The target is carbon monoxide dehydrogenase subunit G from Chloroflexota.

Target sequence: MEIKGEQEFNGPRELLYELLLDPDVLSAALPGVERFEEVGPETYESTMRVGIASVRGTYTGRVEVLEQAPPDSYRLKIDGSGKPGGVRADASVELTENGVGTTMHYRANVKARGTIARLGGRLLGGVARLLIGQFFKSIEQQVDDRAA

Starting binder sequence: SSAPERLFERADRSYRRIKREAGGRPPEDVAEEFLEEAADHFGDFSRDFLREFRREAGRMSRRQRRRELILFLFISVQYLIYILGLAARLLDQ

Predicted starting complex, target first:
Amino acid sequence: MEIKGEQEFNGPRELLYELLLDPDVLSAALPGVERFEEVGPETYESTMRVGIASVRGTYTGRVEVLEQAPPDSYRLKIDGSGKPGGVRADASVELTENGVGTTMHYRANVKARGTIARLGGRLLGGVARLLIGQFFKSIEQQVDDRAA
Amino acid sequence: SSAPERLFERADRSYRRIKREAGGRPPEDVAEEFLEEAADHFGDFSRDFLREFRREAGRMSRRQRRRELILFLFISVQYLIYILGLAARLLDQ
């Protein structure tokens, strides 16, 4: 399944790149995170336990940041697994300036496995677009606040 | 409880309410309603995270900032898997 789109931001590419995937990194553990490590160059792994009252689950993830060309572009390989199944994504992001701001061009191939794969491409793609949209709205707010 | 735990708890509450109120509605419509509400919870979570991240970023090294953003990505992917699992249960009901 392929997801692609574009998002406009008020601000230069360097600001947006800094907010999205600057090589600067914070080393911090959150409650529920049992392991969060850089296991190779630009490669991260995490093990988390979700501590919800009636259900606890172990979730694992892996992220590789590839083909970085700051402030222009990067690629992400993402793998997440949990009780209902997993998700694998191969995404690319490209930033272009348009005189007044920055356009983010993104494309991702997303595959699901396990029980959640049975939802079908429409629901999987739809919810992925909703979450991506919410995230970009949040990023846009940070860019706007800094410009002010 | 932590902010990630609250996010998952809100989704679980939405799931239970929507399942209870489903009636004879088509399962796809019920699952879609749940996923939209769950996405709104994620919107609230991401806004709160990014606001706190921006406020604390001046006190963090560049490497610290990146690790926080990658951790946010892990939480986001895990949330996606979780809510898709709940939606699958709604489709089977």

All structures and outcomes reported here come from prediction rather than measurement.

## Variant 1: L71F

Scoring L71F suggests essentially unchanged binding relative to the template, the best design so far and at this point the starting sequence. In binder helix 3, L71 lies against target L30 and F36. Phenylalanine keeps L30 and exchanges F36 for V33, apparently an even trade of hydrophobic contacts. The substitution is not kept.

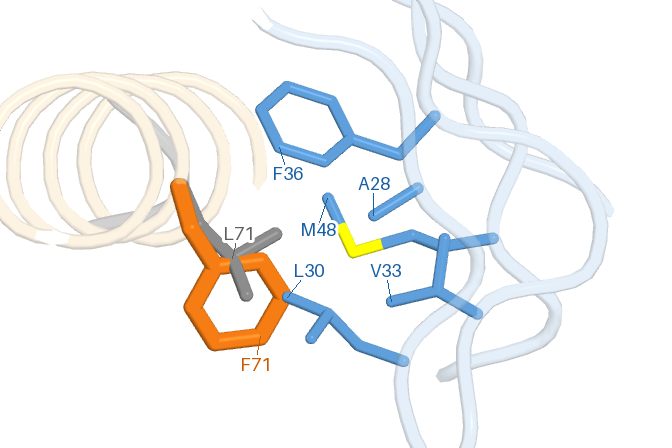
L71F beside target L30, V33 and F36, with the old side chain gray, the new one orange and target residues blue. Only one of the repeated predictions is pictured each time, with dashes for its possible hydrogen bonds; the discussion ignores those that don't recur across predictions.

## Variant 2: Q64K/I70V

Computed binding for Q64K/I70V, both in helix 3, is about the same, and the template stands. K64 touches target D24, giving up contact with L26 and a backbone hydrogen bond to V25. V70 retains target F36 and Y44 and adds V63, so a smaller branched side chain seems adequate here.

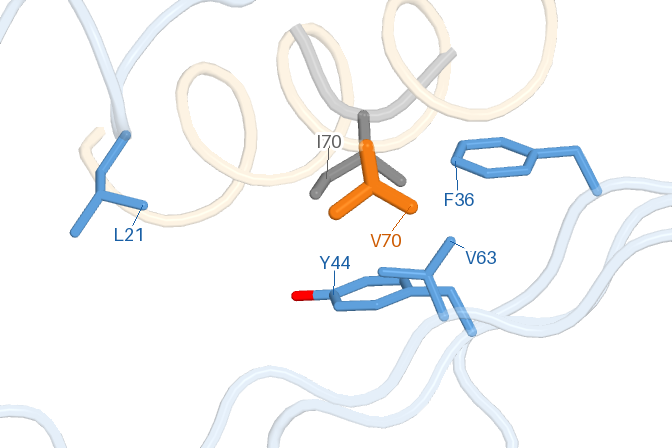
I70V with target L21, F36, Y44 and V63.

## Variant 3: R63K

Predicted binding with R63K holds, and the template is unchanged. In helix 3, R63 forms a salt bridge with target E38 and backbone hydrogen bonds with V25 and L26. Lysine keeps the charge but only grazes this region, which suggests that those interactions contribute little.

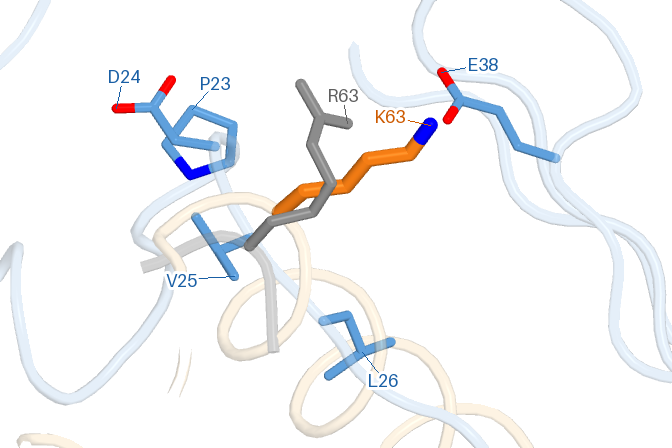
R63K near target V25, L26 and E38.

## Variant 4: F8Y

Scoring F8Y suggests similar binding to the target. Either aromatic ring at this helix 1 position rests on target V50, and the added hydroxyl brings no evident benefit. The template keeps F8.

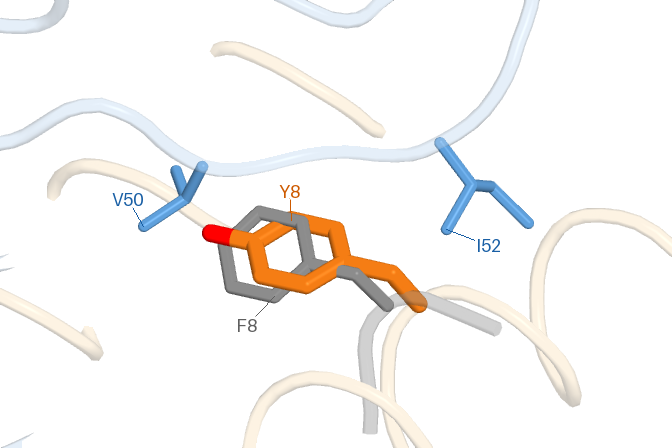
F8Y beside target V50 and I52.

## Variant 5: S46A

For S46A, computed binding is essentially unaltered. Binder S46, in helix 2, hydrogen bonds to target S138, whereas alanine lacks the hydroxyl and makes only marginal contact. The bond appears dispensable, but the template retains serine.

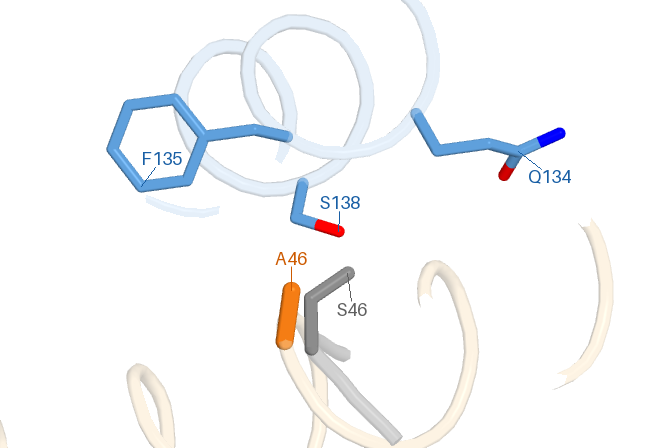
S46A with target Q134, F135 and S138.

## Variant 6: A39Q/R67Q

Predicted binding with A39Q/R67Q worsens, and the pair is dropped. In helix 2, Q39 keeps target L130 and adds V127. In helix 3, Q67 trades arginine's hydrogen bonds to target L26, S27 and F36 for one to the D24 backbone. Binder R47 also loses its backbone hydrogen bond to target S138. Either substitution could be responsible.

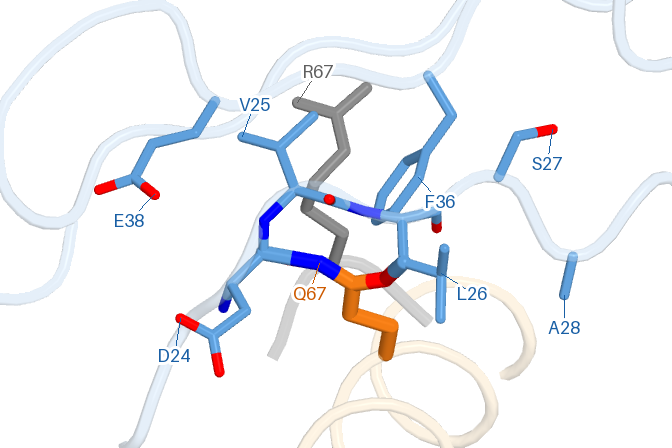
R67Q among target D24, L26, S27 and F36.

## Variant 7: S46R

Scoring S46R suggests poorer binding, so the template stands. Arginine lies against target Q134 and S138 without serine's hydrogen bond. Binder R47 loses its bond to target S138, and binder L50 leaves target I139 and Q142. Since alanine is tolerated, the likely problem is a long, charged side chain displacing helix 2.

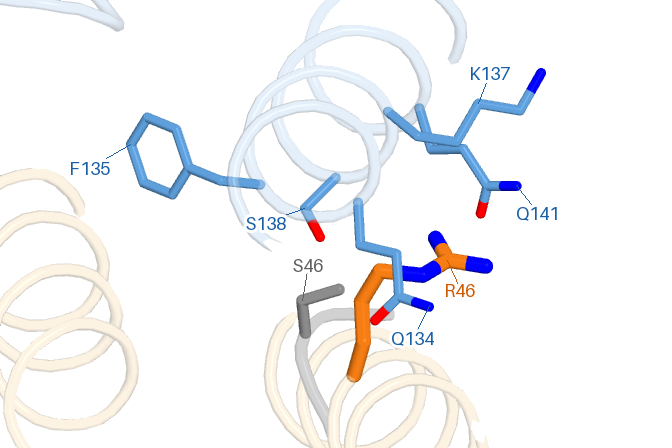
S46R near target Q134, K137 and S138.

## Variant 8: F74L/R89E

Tighter binding is computed for F74L/R89E, which becomes the template. Both positions lie in helix 3. L74 releases target Y44 and E45 but keeps F36, S46, G61, R62 and V63. E89 hydrogen bonds to target S54, where arginine has no stable contact. An easier fit against the target's strands, the new bond, or both may account for the gain.

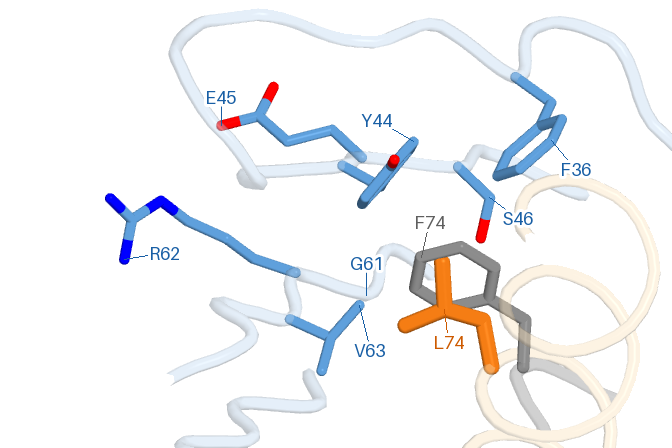
F74L against target F36, Y44, S46 and V63.

## Variant 9: Q78R/L84F

Predicted binding with Q78R/L84F worsens sharply, and both helix 3 substitutions are discarded. Binder R78 keeps contact with target S46, M48 and Y59 but loses glutamine's hydrogen bond to the Y59 backbone. F84 adds target L124 to I116, L119 and V127. These modest changes hardly explain the drop, though a buried charge at 78 or crowding at 84 might.

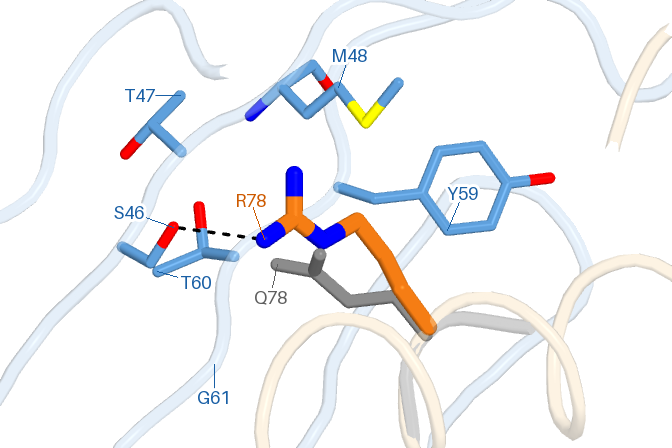
Q78R with target S46, M48 and Y59.

## Variant 10: G58S

Scoring G58S suggests little change in binding, and it is not carried forward. Neither residue at this helix 2 position makes a lasting contact with the target, which fits the neutral result.

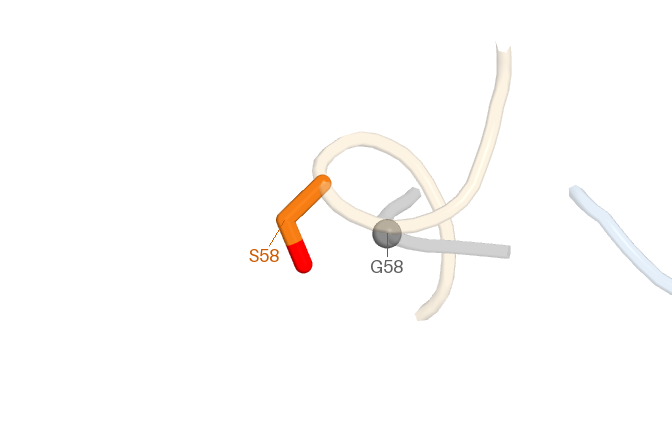
G58S, with the old binder laid onto the new pose and no target residue close enough to draw.

## Variant 11: R65M/A88L

Computed binding for R65M/A88L, both in helix 3, roughly matches the template, which is retained. M65 touches only target P23, losing hydrogen bonds to the D22 and P23 backbone. L88 adds target T115 to L119, and binder D92 gains a salt bridge with target R118. The changes may offset each other, or each may matter little.

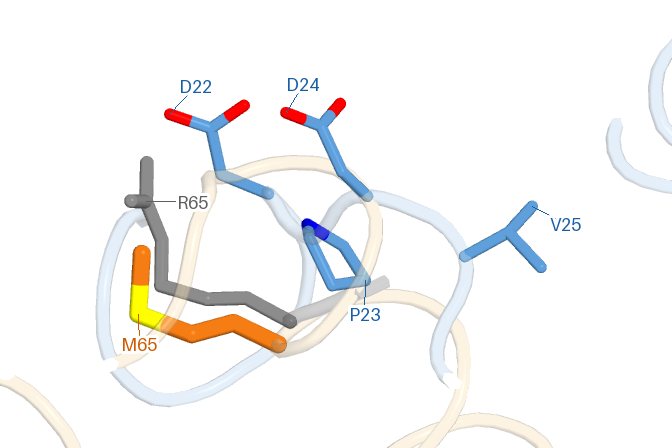
R65M beside target D22, P23, D24 and V25.

## Variant 12: R65K

Binding with R65K is predicted to hold, leaving the template as it is. Lysine stays against target P23 and D24 without arginine's hydrogen bonds to the target backbone. As with methionine, those bonds seem unnecessary.

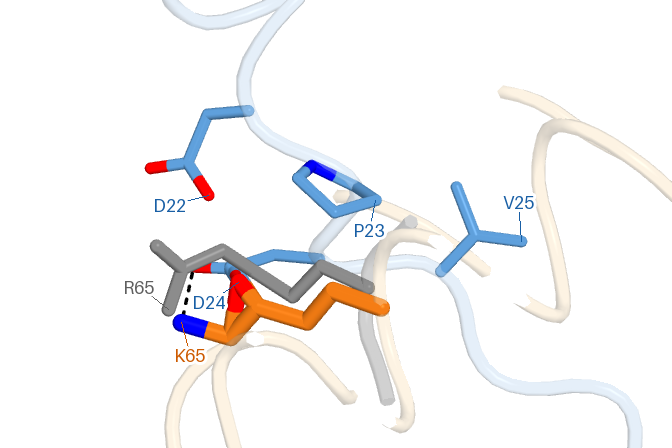
R65K beside target D22, P23, D24 and V25.

## Variant 13: D12Q/G43L

Scoring D12Q/G43L suggests poorer binding, and neither is kept. Position 12, in helix 1, touches target I52 before and after. In helix 2, G43 skims target Q134 and S138, whereas leucine sits against Q134, and binder S46 loses target F135. Added bulk may obstruct the helix's approach, although G43L is not tested alone.

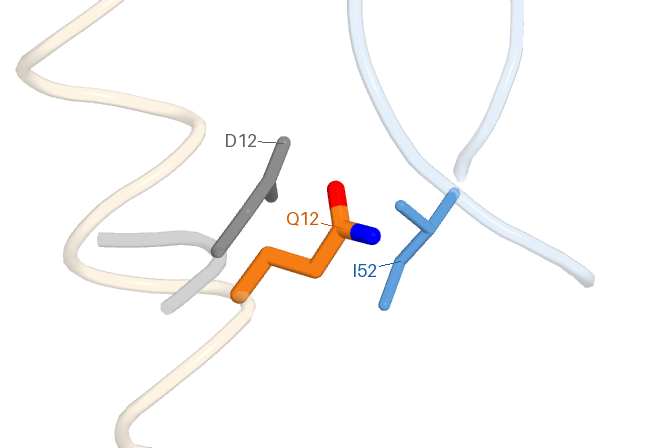
D12Q next to target I52.

## Variant 14: Q78F

For Q78F, computed binding is tighter, and this variant becomes the template. Glutamine's hydrogen bonds to target S46 and Y59 give way to a ring spanning S46, M48, Y59, T60 and G61. Broad nonpolar packing on these strands appears to outweigh the lost bonds.

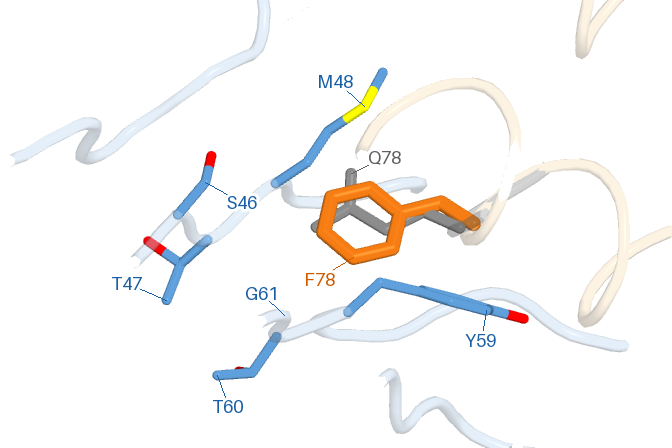
Q78F against target S46, M48, Y59, T60 and G61.

## Variant 15: E5A

Predicted binding with E5A holds. In helix 1, glutamate only brushes target P31 and G32, and alanine scarcely reaches target M48. The position seems peripheral, and the template keeps E5.

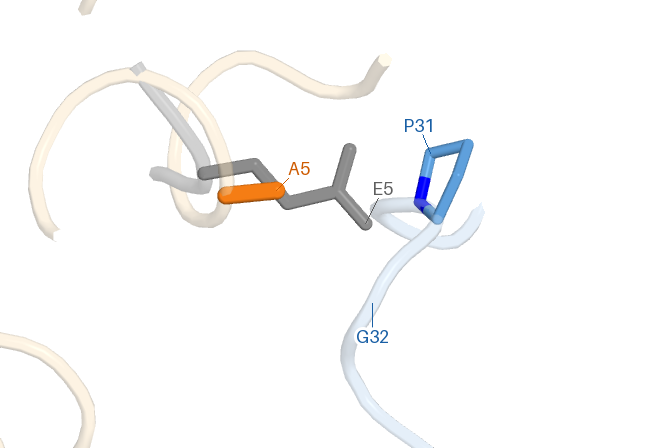
E5A near target P31 and G32.

## Variant 16: A39H/L86S

Scoring A39H/L86S suggests much poorer binding, and the pair is rejected. H39 still meets target L130, but binder D40, S46 and R47 lose their respective interactions with target Q134, F135 and S138. In helix 3, the small, polar S86 gives up leucine's contact with target V55. Both a disturbed helix 2 and lost hydrophobic packing may contribute.

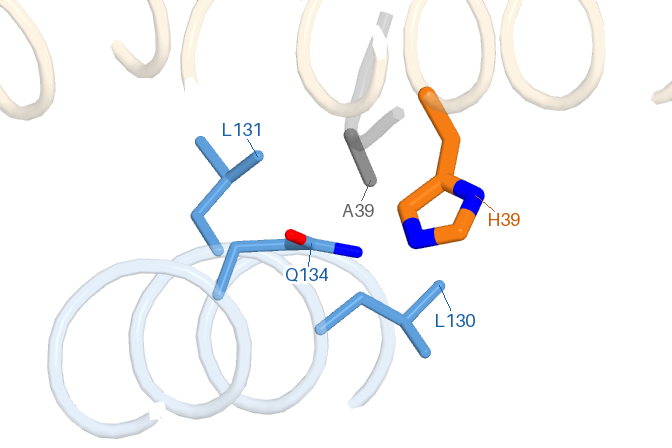
A39H with target L130, L131 and Q134.

## Variant 17: A39N/L50K

Weaker binding is computed for A39N/L50K, both in helix 2, and the template stands. N39 keeps target L130. L50 nestles among target F135, S138, I139 and Q142, whereas lysine reaches only S138 and Q141, perhaps because its charge suits the partly hydrophobic site poorly. However, binder D40, S46 and R47 lose the same interactions as with A39H/L86S, so enlarging position 39 may also matter.

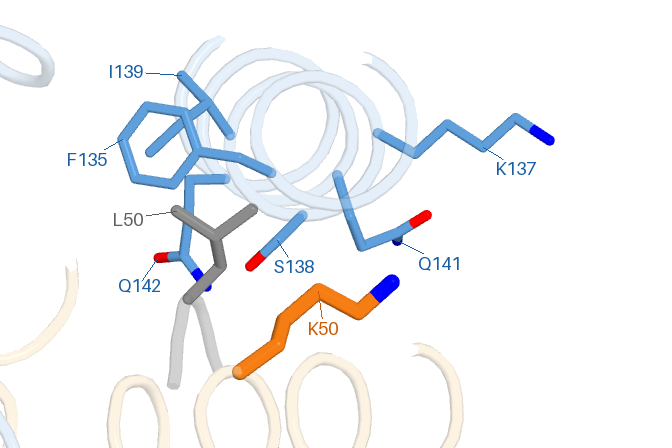
L50K among target F135, S138, I139, Q141 and Q142.

## Variant 18: F42K/R59K

Predicted binding with F42K/R59K worsens, and neither helix 2 substitution is kept. Position 59 makes no persistent target contact in either form. K42 still touches target L131, but binder Y79 loses that residue, and the bond from binder R47 to target S138 disappears. Placing a charge against a hydrophobic residue is the likelier cause, though it is not isolated.

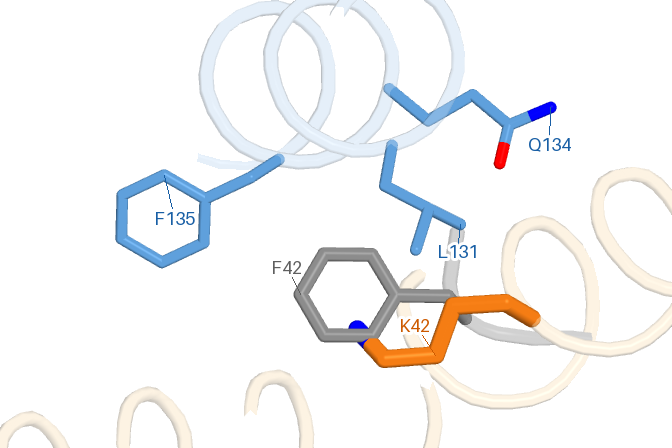
F42K beside target L131, Q134 and F135.

## Best design and target preferences

The best design carries F74L/Q78F/R89E. Its predicted binding is far better than that of the starting binder, and its interface is modelled with confidence.

Final binder sequence: SSAPERLFERADRSYRRIKREAGGRPPEDVAEEFLEEAADHFGDFSRDFLREFRREAGRMSRRQRRRELILFLLISVFYLIYILGLAAELLDQ

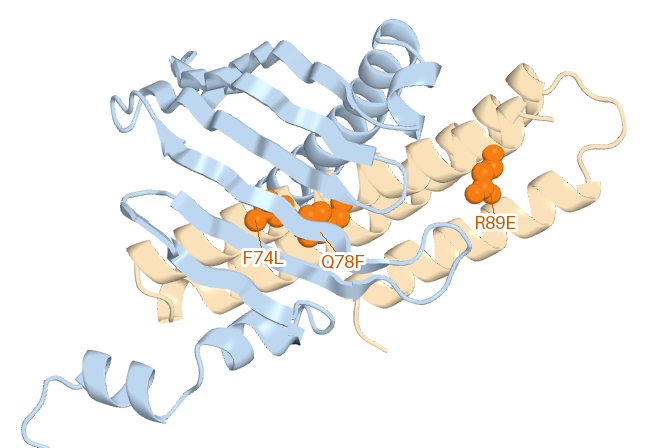
The final complex, with the target pale blue, the binder pale orange and side chains that differ from the start as orange spheres.

The predictions favor a largely hydrophobic face on binder helix 3. Phenylalanine at 78, against target M48 and Y59, is the one gain traced to a single substitution. Leucine at 74 and a glutamate at 89 that bonds to target S54 are favored as a pair. Nonpolar side chains at binder 70, 71, 81, 84 and 86 extend this face, with some latitude at 70 and 71.

On helix 2, the predictions favor small residues at 39, 43 and 46 and hydrophobic ones at 42 and 50, facing the target from L130 to Q142. Five of the variants predicted to bind less well lose the backbone hydrogen bond between binder R47 and target S138, suggesting that close approach matters here. Binder positions 5, 8, 58, 63 and 65 tolerate the substitutions tried without benefit.

The clearest change to avoid is arginine at binder 46. On the less certain evidence of paired substitutions, the predictions also disfavor bulk at 39, 43 or 84, positive charge at 42, 50 or 78, and a small polar residue at 86.